# Reshaping a minibinder for ribosomal protein uS8

A lone tryptophan closes the chain of our target, small ribosomal subunit protein uS8. It sits in a site made largely of loops and strands, where hydrophobic side chains mix with charged ones.

Target sequence: MLTRIRNAIERRKATVDVLGSNTCRGILGVMRAEGYVQGYDEIDDGRQGLIRVHLKYGPDGEQVITHLRRESKPSRRVYRKTSDIAPVLGGLGVGIYTTPQGILSDRQARRLNVGGELLCTIW

Starting design, a 73-residue minibinder: NPEIDEAITQLALKEAKKVYNKALEVRRQLKKSGGEEITMKDIYSIVYNFLLRNAPKYADKAFTYFKKWVKSQ

Predicted structure:
């Protein structure tokens, strides 16, 4: 998902289609709430489904997302307890965590006092 | 009312300048600590995203003023 979104932004695409999964929906929900995407649509293709992501750009084609980095990998997992959840770029960016409470931003995870696995960082 | 719209745009611009200065401070601290370096492209994106979140109707005009202001520094 992240690689498809990053590549679409570099090519200045208006939309990008990603495979539907609960994890993808969770990440896109946080991204929409934080203003990184315009929104997304569910597309029933008769199978697992697709999600069409509507990307944002500035008035002169400026990218709204300039950093989209996967943090936790099968080769090296990144877990943070609540006290270890630090703001990304002093609060200027966002971290996305999978937690027992769902997929949350770093801000939401701190507010709910839950830790989890750091999936990605965005700015 | 164009006078009110311009006043709101100027307030949004003032806030954008504050975000820009914060982003420059974050960049300086990351460079000092040997951390990941953020670029001016990153900073412009951060400022624009701030404007979209906080003043969406005025974001494009305020961002245009903001870019002009940066060039004049």
């Amino acid at each position: 998902m992240l690689t498809r979104i990053r590549n679409a932004i570099e090519r200045r695409k208006a939309t990008v289609d990603v495979l539907g999964s609960n994890t993808c929906r969770g990440i896109l929900g946080v991204m929409r709430a934080e203003g990184y995407v315009q929104g997304y649509d569910e597309i029933d293709d008769g199978r697992q489904g697709l999600i069409r992501v509507h990307l944002k750009y500035g008035p002169d084609g400026e990218q709204v997302i300039t950093h989209l980095r996967r943090e936790s990998k099968p080769s090296r997992r990144v877990y943070r307890k609540t006290s270890d959840i630090a703001p990304v770029l002093g609060g200027l960016g966002v971290g996305i965590y999978t937690t027992p409470q769902g997929i949350l931003s770093d801000r939401q995870a701190r507010r709910l006092n839950v830790g989890g696995e750091l999936l990605c960082t965005i700015w | 009312n164009p006078e009110i719209d311009e006043a709101i745009t100027q307030l949004a611009l003032k806030e954008a300048k504050k975000v820009y200065n914060k982003a420059l401070e974050v960049r300086r601290q990351l460079k000092k600590s040997g951390g990941e370096e953020i670029t001016m492209k990153d900073i412009y994106s951060i400022v624009y995203n701030f404007l979209l979140r906080n003043a969406p109707k005025y974001a494009d005009k305020a961002f245009t003023y903001f870019k002009k202001w940066v060039k004049s520094q």

All structures here are computed, and each verdict on binding is a prediction drawn from a modelled interface, not a measurement. Every step mutates the best binder design so far.

## Step 1: Y44->M

Problem: Binder Y44, in helix 2, makes no lasting contact with the target. What happens to affinity when Y44->M is introduced?

Solution: Predicted affinity holds steady. Methionine also stays clear of the target, which probably explains why. We keep the starting design.

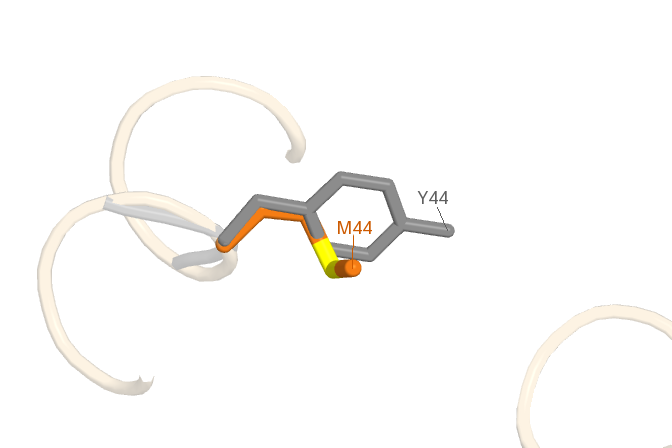
Y44->M, with the old side chain gray and the new one orange; target residues, otherwise blue, are too distant to draw. The close-ups each come from a single predicted structure, whose polar contacts are dashed; only those that persist from model to model count as bonds in the text.

## Step 2: S45->F + N49->Y

Problem: In helix 2, binder S45 hydrogen-bonds to the backbone of target Q63 and V64 and touches T66, while binder N49 rests against target Y36 and V64. What happens to binding with S45->F + N49->Y?

Solution: Predicted binding gets far weaker, and no reliable complex emerges. Two aromatic rings may overcrowd a close-fitting surface, though either could be responsible. Both are dropped.

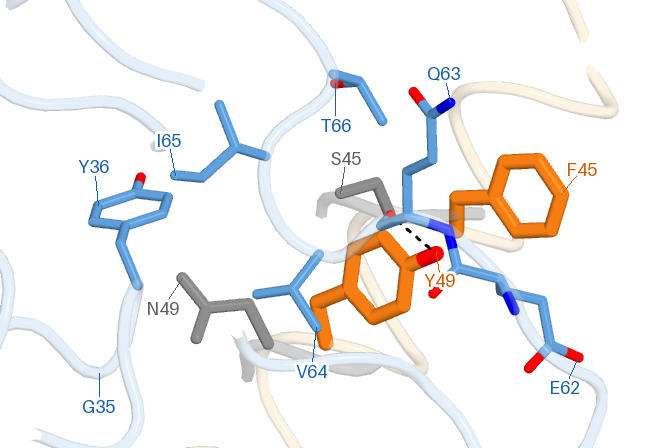
S45->F + N49->Y near target Y36, Q63, V64 and T66.

## Step 3: Y48->R

Problem: Binder Y48, in helix 2, lies against target G58, P59 and V64. How should Y48->R rank against the best design so far?

Solution: Far below it in predicted binding, with the binder's placement uncertain. A charged group probably suits this largely nonpolar patch poorly, so tyrosine stays.

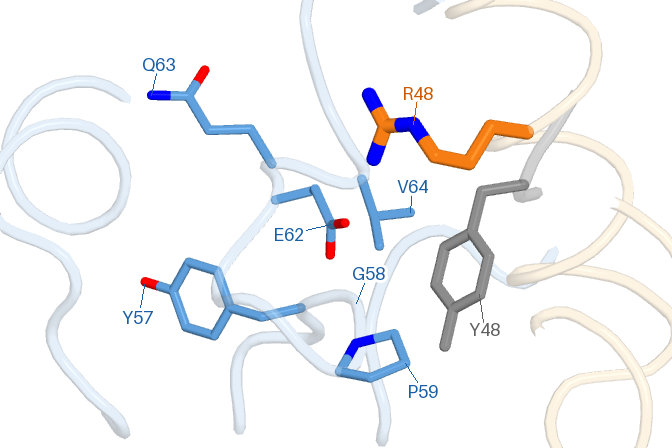
Y48->R beside target G58, P59 and V64.

## Step 4: E36->P + I46->H

Problem: Binder loop residue E36 meets the target through a hydrogen bond to H67, a salt bridge to R69 and contact with W123. Binder I46, in helix 2, touches target L92. What does E36->P + I46->H do to affinity?

Solution: Predicted affinity falls, and we discard the pair. Proline touches only target L89, while histidine still meets L92. Helix 1 contacts also shift, with binder K22 losing target G90 and L92. Lost polar bonds or a more polar neighbour for the leucine could explain the decline.

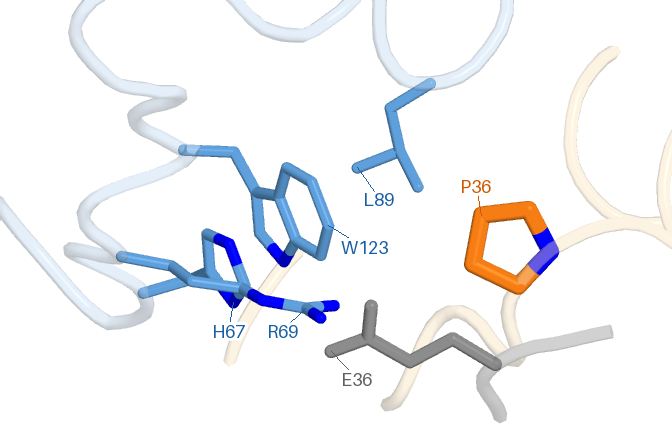
E36->P among target H67, R69, L89 and W123.

## Step 5: I38->Y + D60->I

Problem: Binder loop residue I38 nestles against target L89 and W123, and binder D60, in helix 3, touches target P59. What happens if we go with I38->Y + D60->I?

Solution: Modelled binding gets much weaker, leaving no trustworthy arrangement to inspect. Tyrosine may be too bulky beside the tryptophan, but the mutations are not tested separately. Neither is kept.

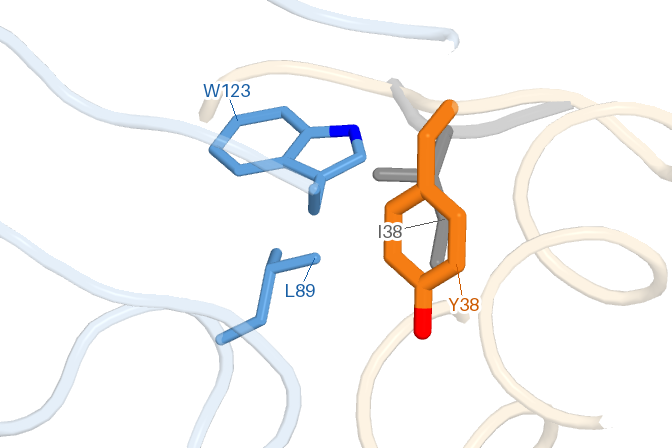
I38->Y beside target L89 and W123.

## Step 6: S45->G

Problem: Binder S45 hydrogen-bonds to the target backbone at Q63 and V64 and touches T66. Where should S45->G rank?

Solution: Above the starting design in predicted binding, so it becomes the best design so far. Glycine only grazes target Q63 and V64, but binder N49 gains a hydrogen bond to the backbone of target E34, and binder L52 and R53 reach target K56 and G35, respectively. Removing the side chain plausibly lets helix 2 settle closer, repaying the lost bonds.

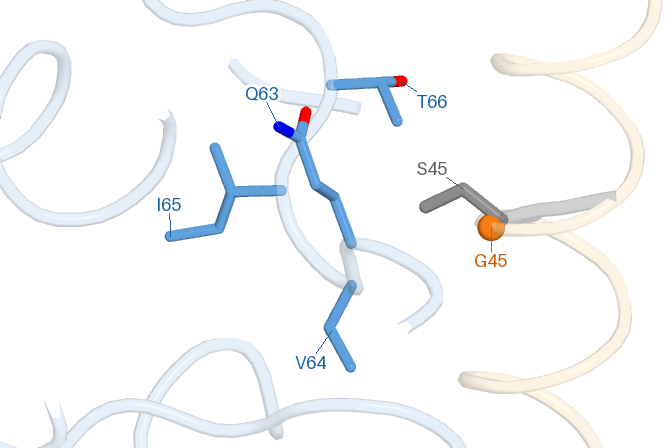
S45->G facing target Q63, V64, I65 and T66.

## Step 7: K41->I + F63->L

Problem: Binder K41, in helix 2, hydrogen-bonds to target Q63 and touches T66. Binder F63, in helix 3, leans on target P59 and E62. What happens to affinity with K41->I + F63->L?

Solution: Computed affinity is about the same, and the pair is not adopted. Isoleucine just brushes target T66, leucine retains only E62, and the newly gained contacts with target E34 and G35 disappear. The contacts do not explain why this costs so little.

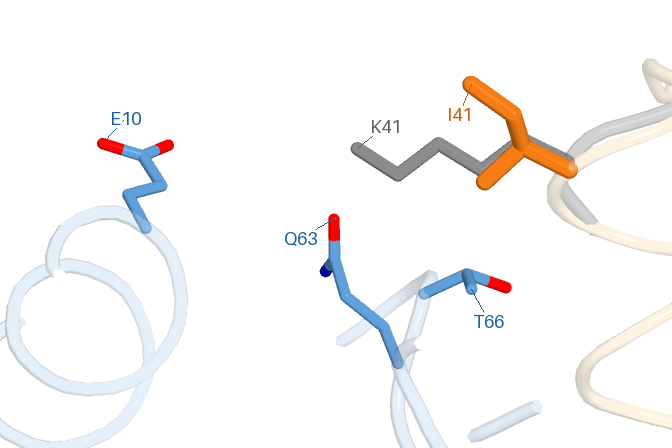
K41->I near target E10, Q63 and T66.

## Step 8: F63->K + K67->N

Problem: In helix 3, binder F63 touches target P59 and E62, and binder K67 forms salt bridges with target D60 and E62. How does binding respond to F63->K + K67->N?

Solution: It is predicted to weaken sharply, so both are dropped. The new lysine takes over the salt bridges, but asparagine contacts nothing steadily, and helix 2 loses some contacts, including binder Y48 with target V64. Relocating the charge apparently cannot replace the original combination of ring and lysine.

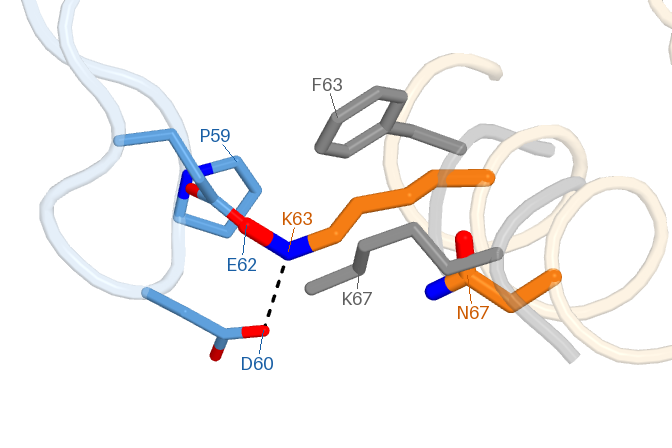
F63->K + K67->N beside target P59, D60 and E62.

## Step 9: V26->L + D42->K

Problem: Binder V26, in helix 1, touches target L89. Binder D42, in helix 2, hydrogen-bonds to target T66 and lies against W123. How should V26->L + D42->K rank?

Solution: Below the best design so far in predicted binding, so neither is kept. Leucine adds target G90, but lysine merely touches T66, and the binder loses its salt bridge to target R69 and a hydrogen bond to Q63. The charge reversal may disrupt more than the extra packing repays.

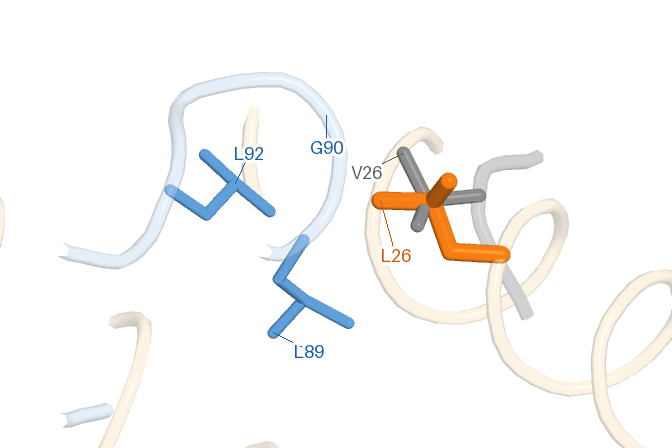
V26->L near target L89, G90 and L92.

## Step 10: N49->H + R53->M

Problem: Binder N49 and R53, in helix 2, both hydrogen-bond to the backbone of target E34. The asparagine also touches target Y36 and V64, while the arginine touches G35, forms a salt bridge with E34 and sits near target R107. What happens to affinity with N49->H + R53->M?

Solution: Predicted affinity rises, and both mutations go forward. Histidine keeps the asparagine's contacts and adds target G35, while methionine lies against E34 and G35. Broader packing, relief from repulsion by target R107, or both may outweigh the lost salt bridge.

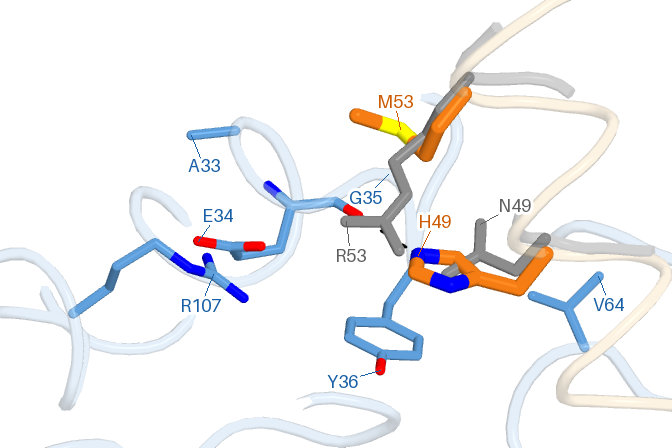
N49->H + R53->M with target E34, G35, Y36, V64 and R107.

## Step 11: Y48->K

Problem: Binder Y48 now covers target Y57, G58, P59 and V64. What happens to binding if we go with Y48->K?

Solution: Predicted binding gets weaker, so lysine is rejected. It reaches only target G58 and P59. As with arginine, a positive side chain seems a poor cover for the patch around target V64.

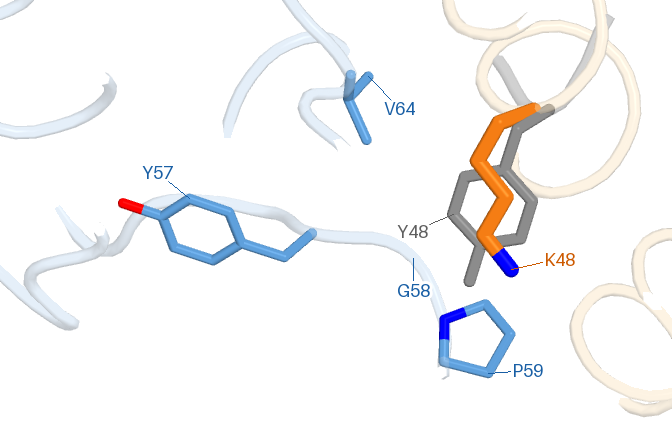
Y48->K against target Y57, G58, P59 and V64.

## Step 12: K22->R

Problem: Binder K22, in helix 1, hydrogen-bonds to the backbone of target G90 and touches L92. Where does K22->R rank?

Solution: Level with the best design so far in predicted binding. Arginine makes the same contacts, suggesting that either long hydrogen-bond donor serves. Lysine stays.

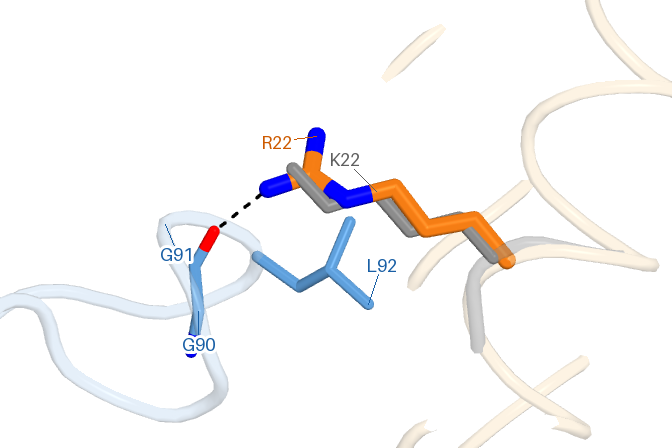
K22->R beside target G90, G91 and L92.

## Step 13: E36->I + L52->Y

Problem: Binder E36 engages target H67, R69 and W123, while binder L52, in helix 2, only skims target K56 and V64. What does E36->I + L52->Y do to affinity?

Solution: Expected affinity holds steady, and we leave the pair behind. Isoleucine retains only target W123, while tyrosine settles against G35 and K56. New packing may offset the lost polar bonds, or those bonds may matter little.

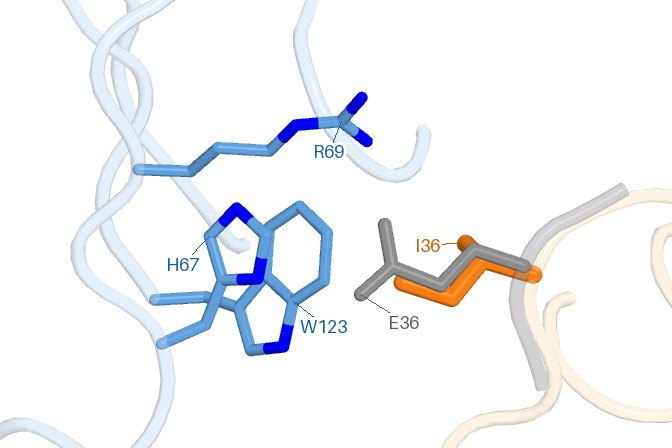
E36->I near target H67, R69 and W123.

## Step 14: G45->A + H49->D

Problem: Binder G45 grazes target Q63 and V64. Binder H49 hydrogen-bonds to the backbone of target E34 and touches G35, Y36 and V64. What happens to binding with G45->A + H49->D?

Solution: Predicted binding gets far weaker, with no dependable docking, and both are dropped. Even a methyl group might crowd the helix, and aspartate could be repelled by target E34. This pair cannot separate those explanations.

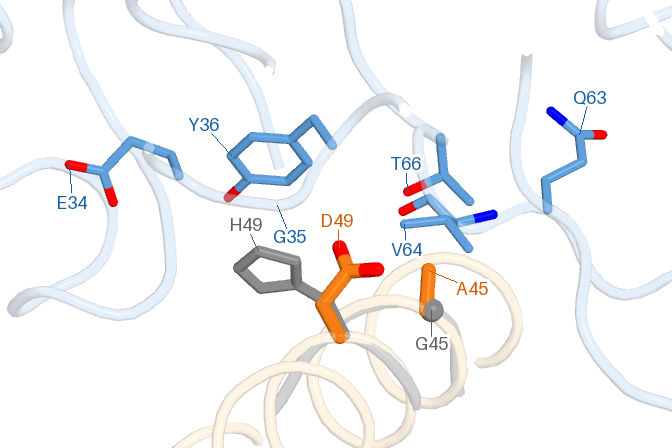
G45->A + H49->D laid onto the earlier design's pose, near target E34, Y36, Q63 and V64.

## Step 15: D60->F

Problem: Binder D60 touches target P59 from helix 3. How should D60->F rank?

Solution: About level with the best design so far in modelled binding. Phenylalanine touches the same proline and gains nothing else, suggesting a tolerant position. Aspartate stays.

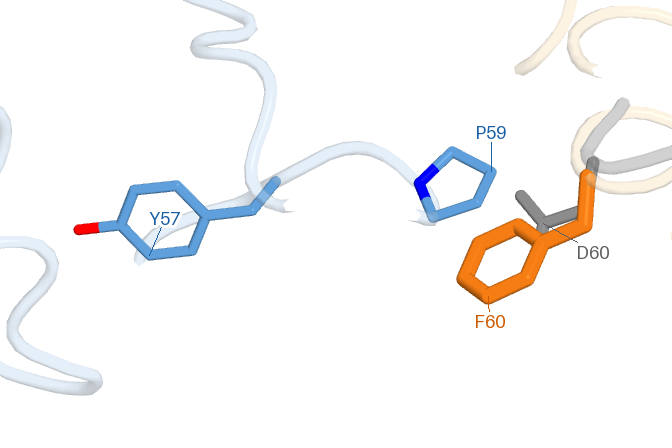
Binder D60->F near target Y57 and P59.

## Step 16: I38->L + Y48->L

Problem: Binder I38 contacts target L89 and W123, and binder Y48 covers target Y57, G58, P59 and V64. What happens to affinity when I38->L + Y48->L is introduced?

Solution: Predicted affinity rises, and both are kept. Binder L38 holds the same partners, while binder L48 meets target G58, E62 and V64. A ring is evidently not essential at position 48. Better hydrophobic fit is plausible, but neither leucine can take sole credit.

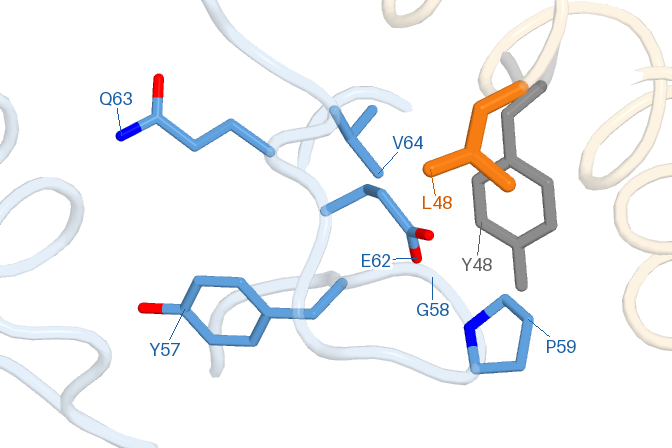
Y48->L among target Y57, G58, P59, E62 and V64.

## The resulting design

The best design overall carries I38->L + S45->G + Y48->L + N49->H + R53->M and is predicted to bind far better than the start, with a confidently modelled interface.

Final sequence: NPEIDEAITQLALKEAKKVYNKALEVRRQLKKSGGEELTMKDIYGIVLHFLLMNAPKYADKAFTYFKKWVKSQ

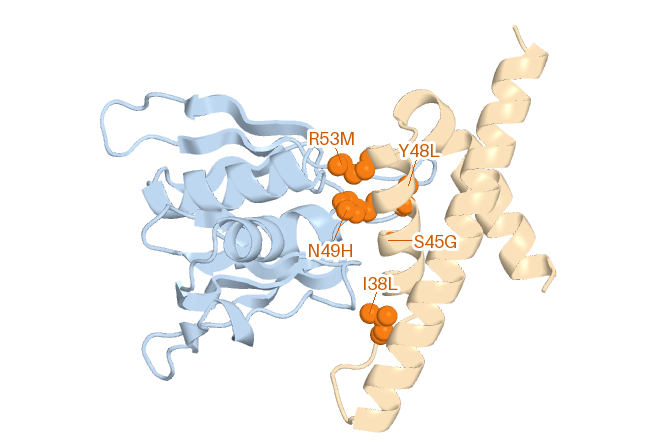
The final complex, with the target pale blue, the binder pale orange and the mutated side chains as orange spheres.

## What does this target want?

The predictions favor a close-fitting helix 2, with glycine at binder position 45, leucine at 48 against target V64, and histidine at 49 with methionine at 53 over target E34 and G35. Near target L89 and W123, they favor an aliphatic side chain at binder position 38.

Around this core, the favored design keeps a long donor at binder position 22, hydrophobic residues at 26 and 46, and aspartate at 42 bonding to target T66 and W123. Binder F63 and K67 face the target's acidic loop, while binder positions 44 and 60 each tolerate a substitution.

The predictions argue against positive charge at binder position 48. Less certainly, because the evidence comes from pairs, they discourage aromatic bulk at 38 and 45, tyrosine or aspartate at 49, lysine at 42, and moving the charge from 67 to 63.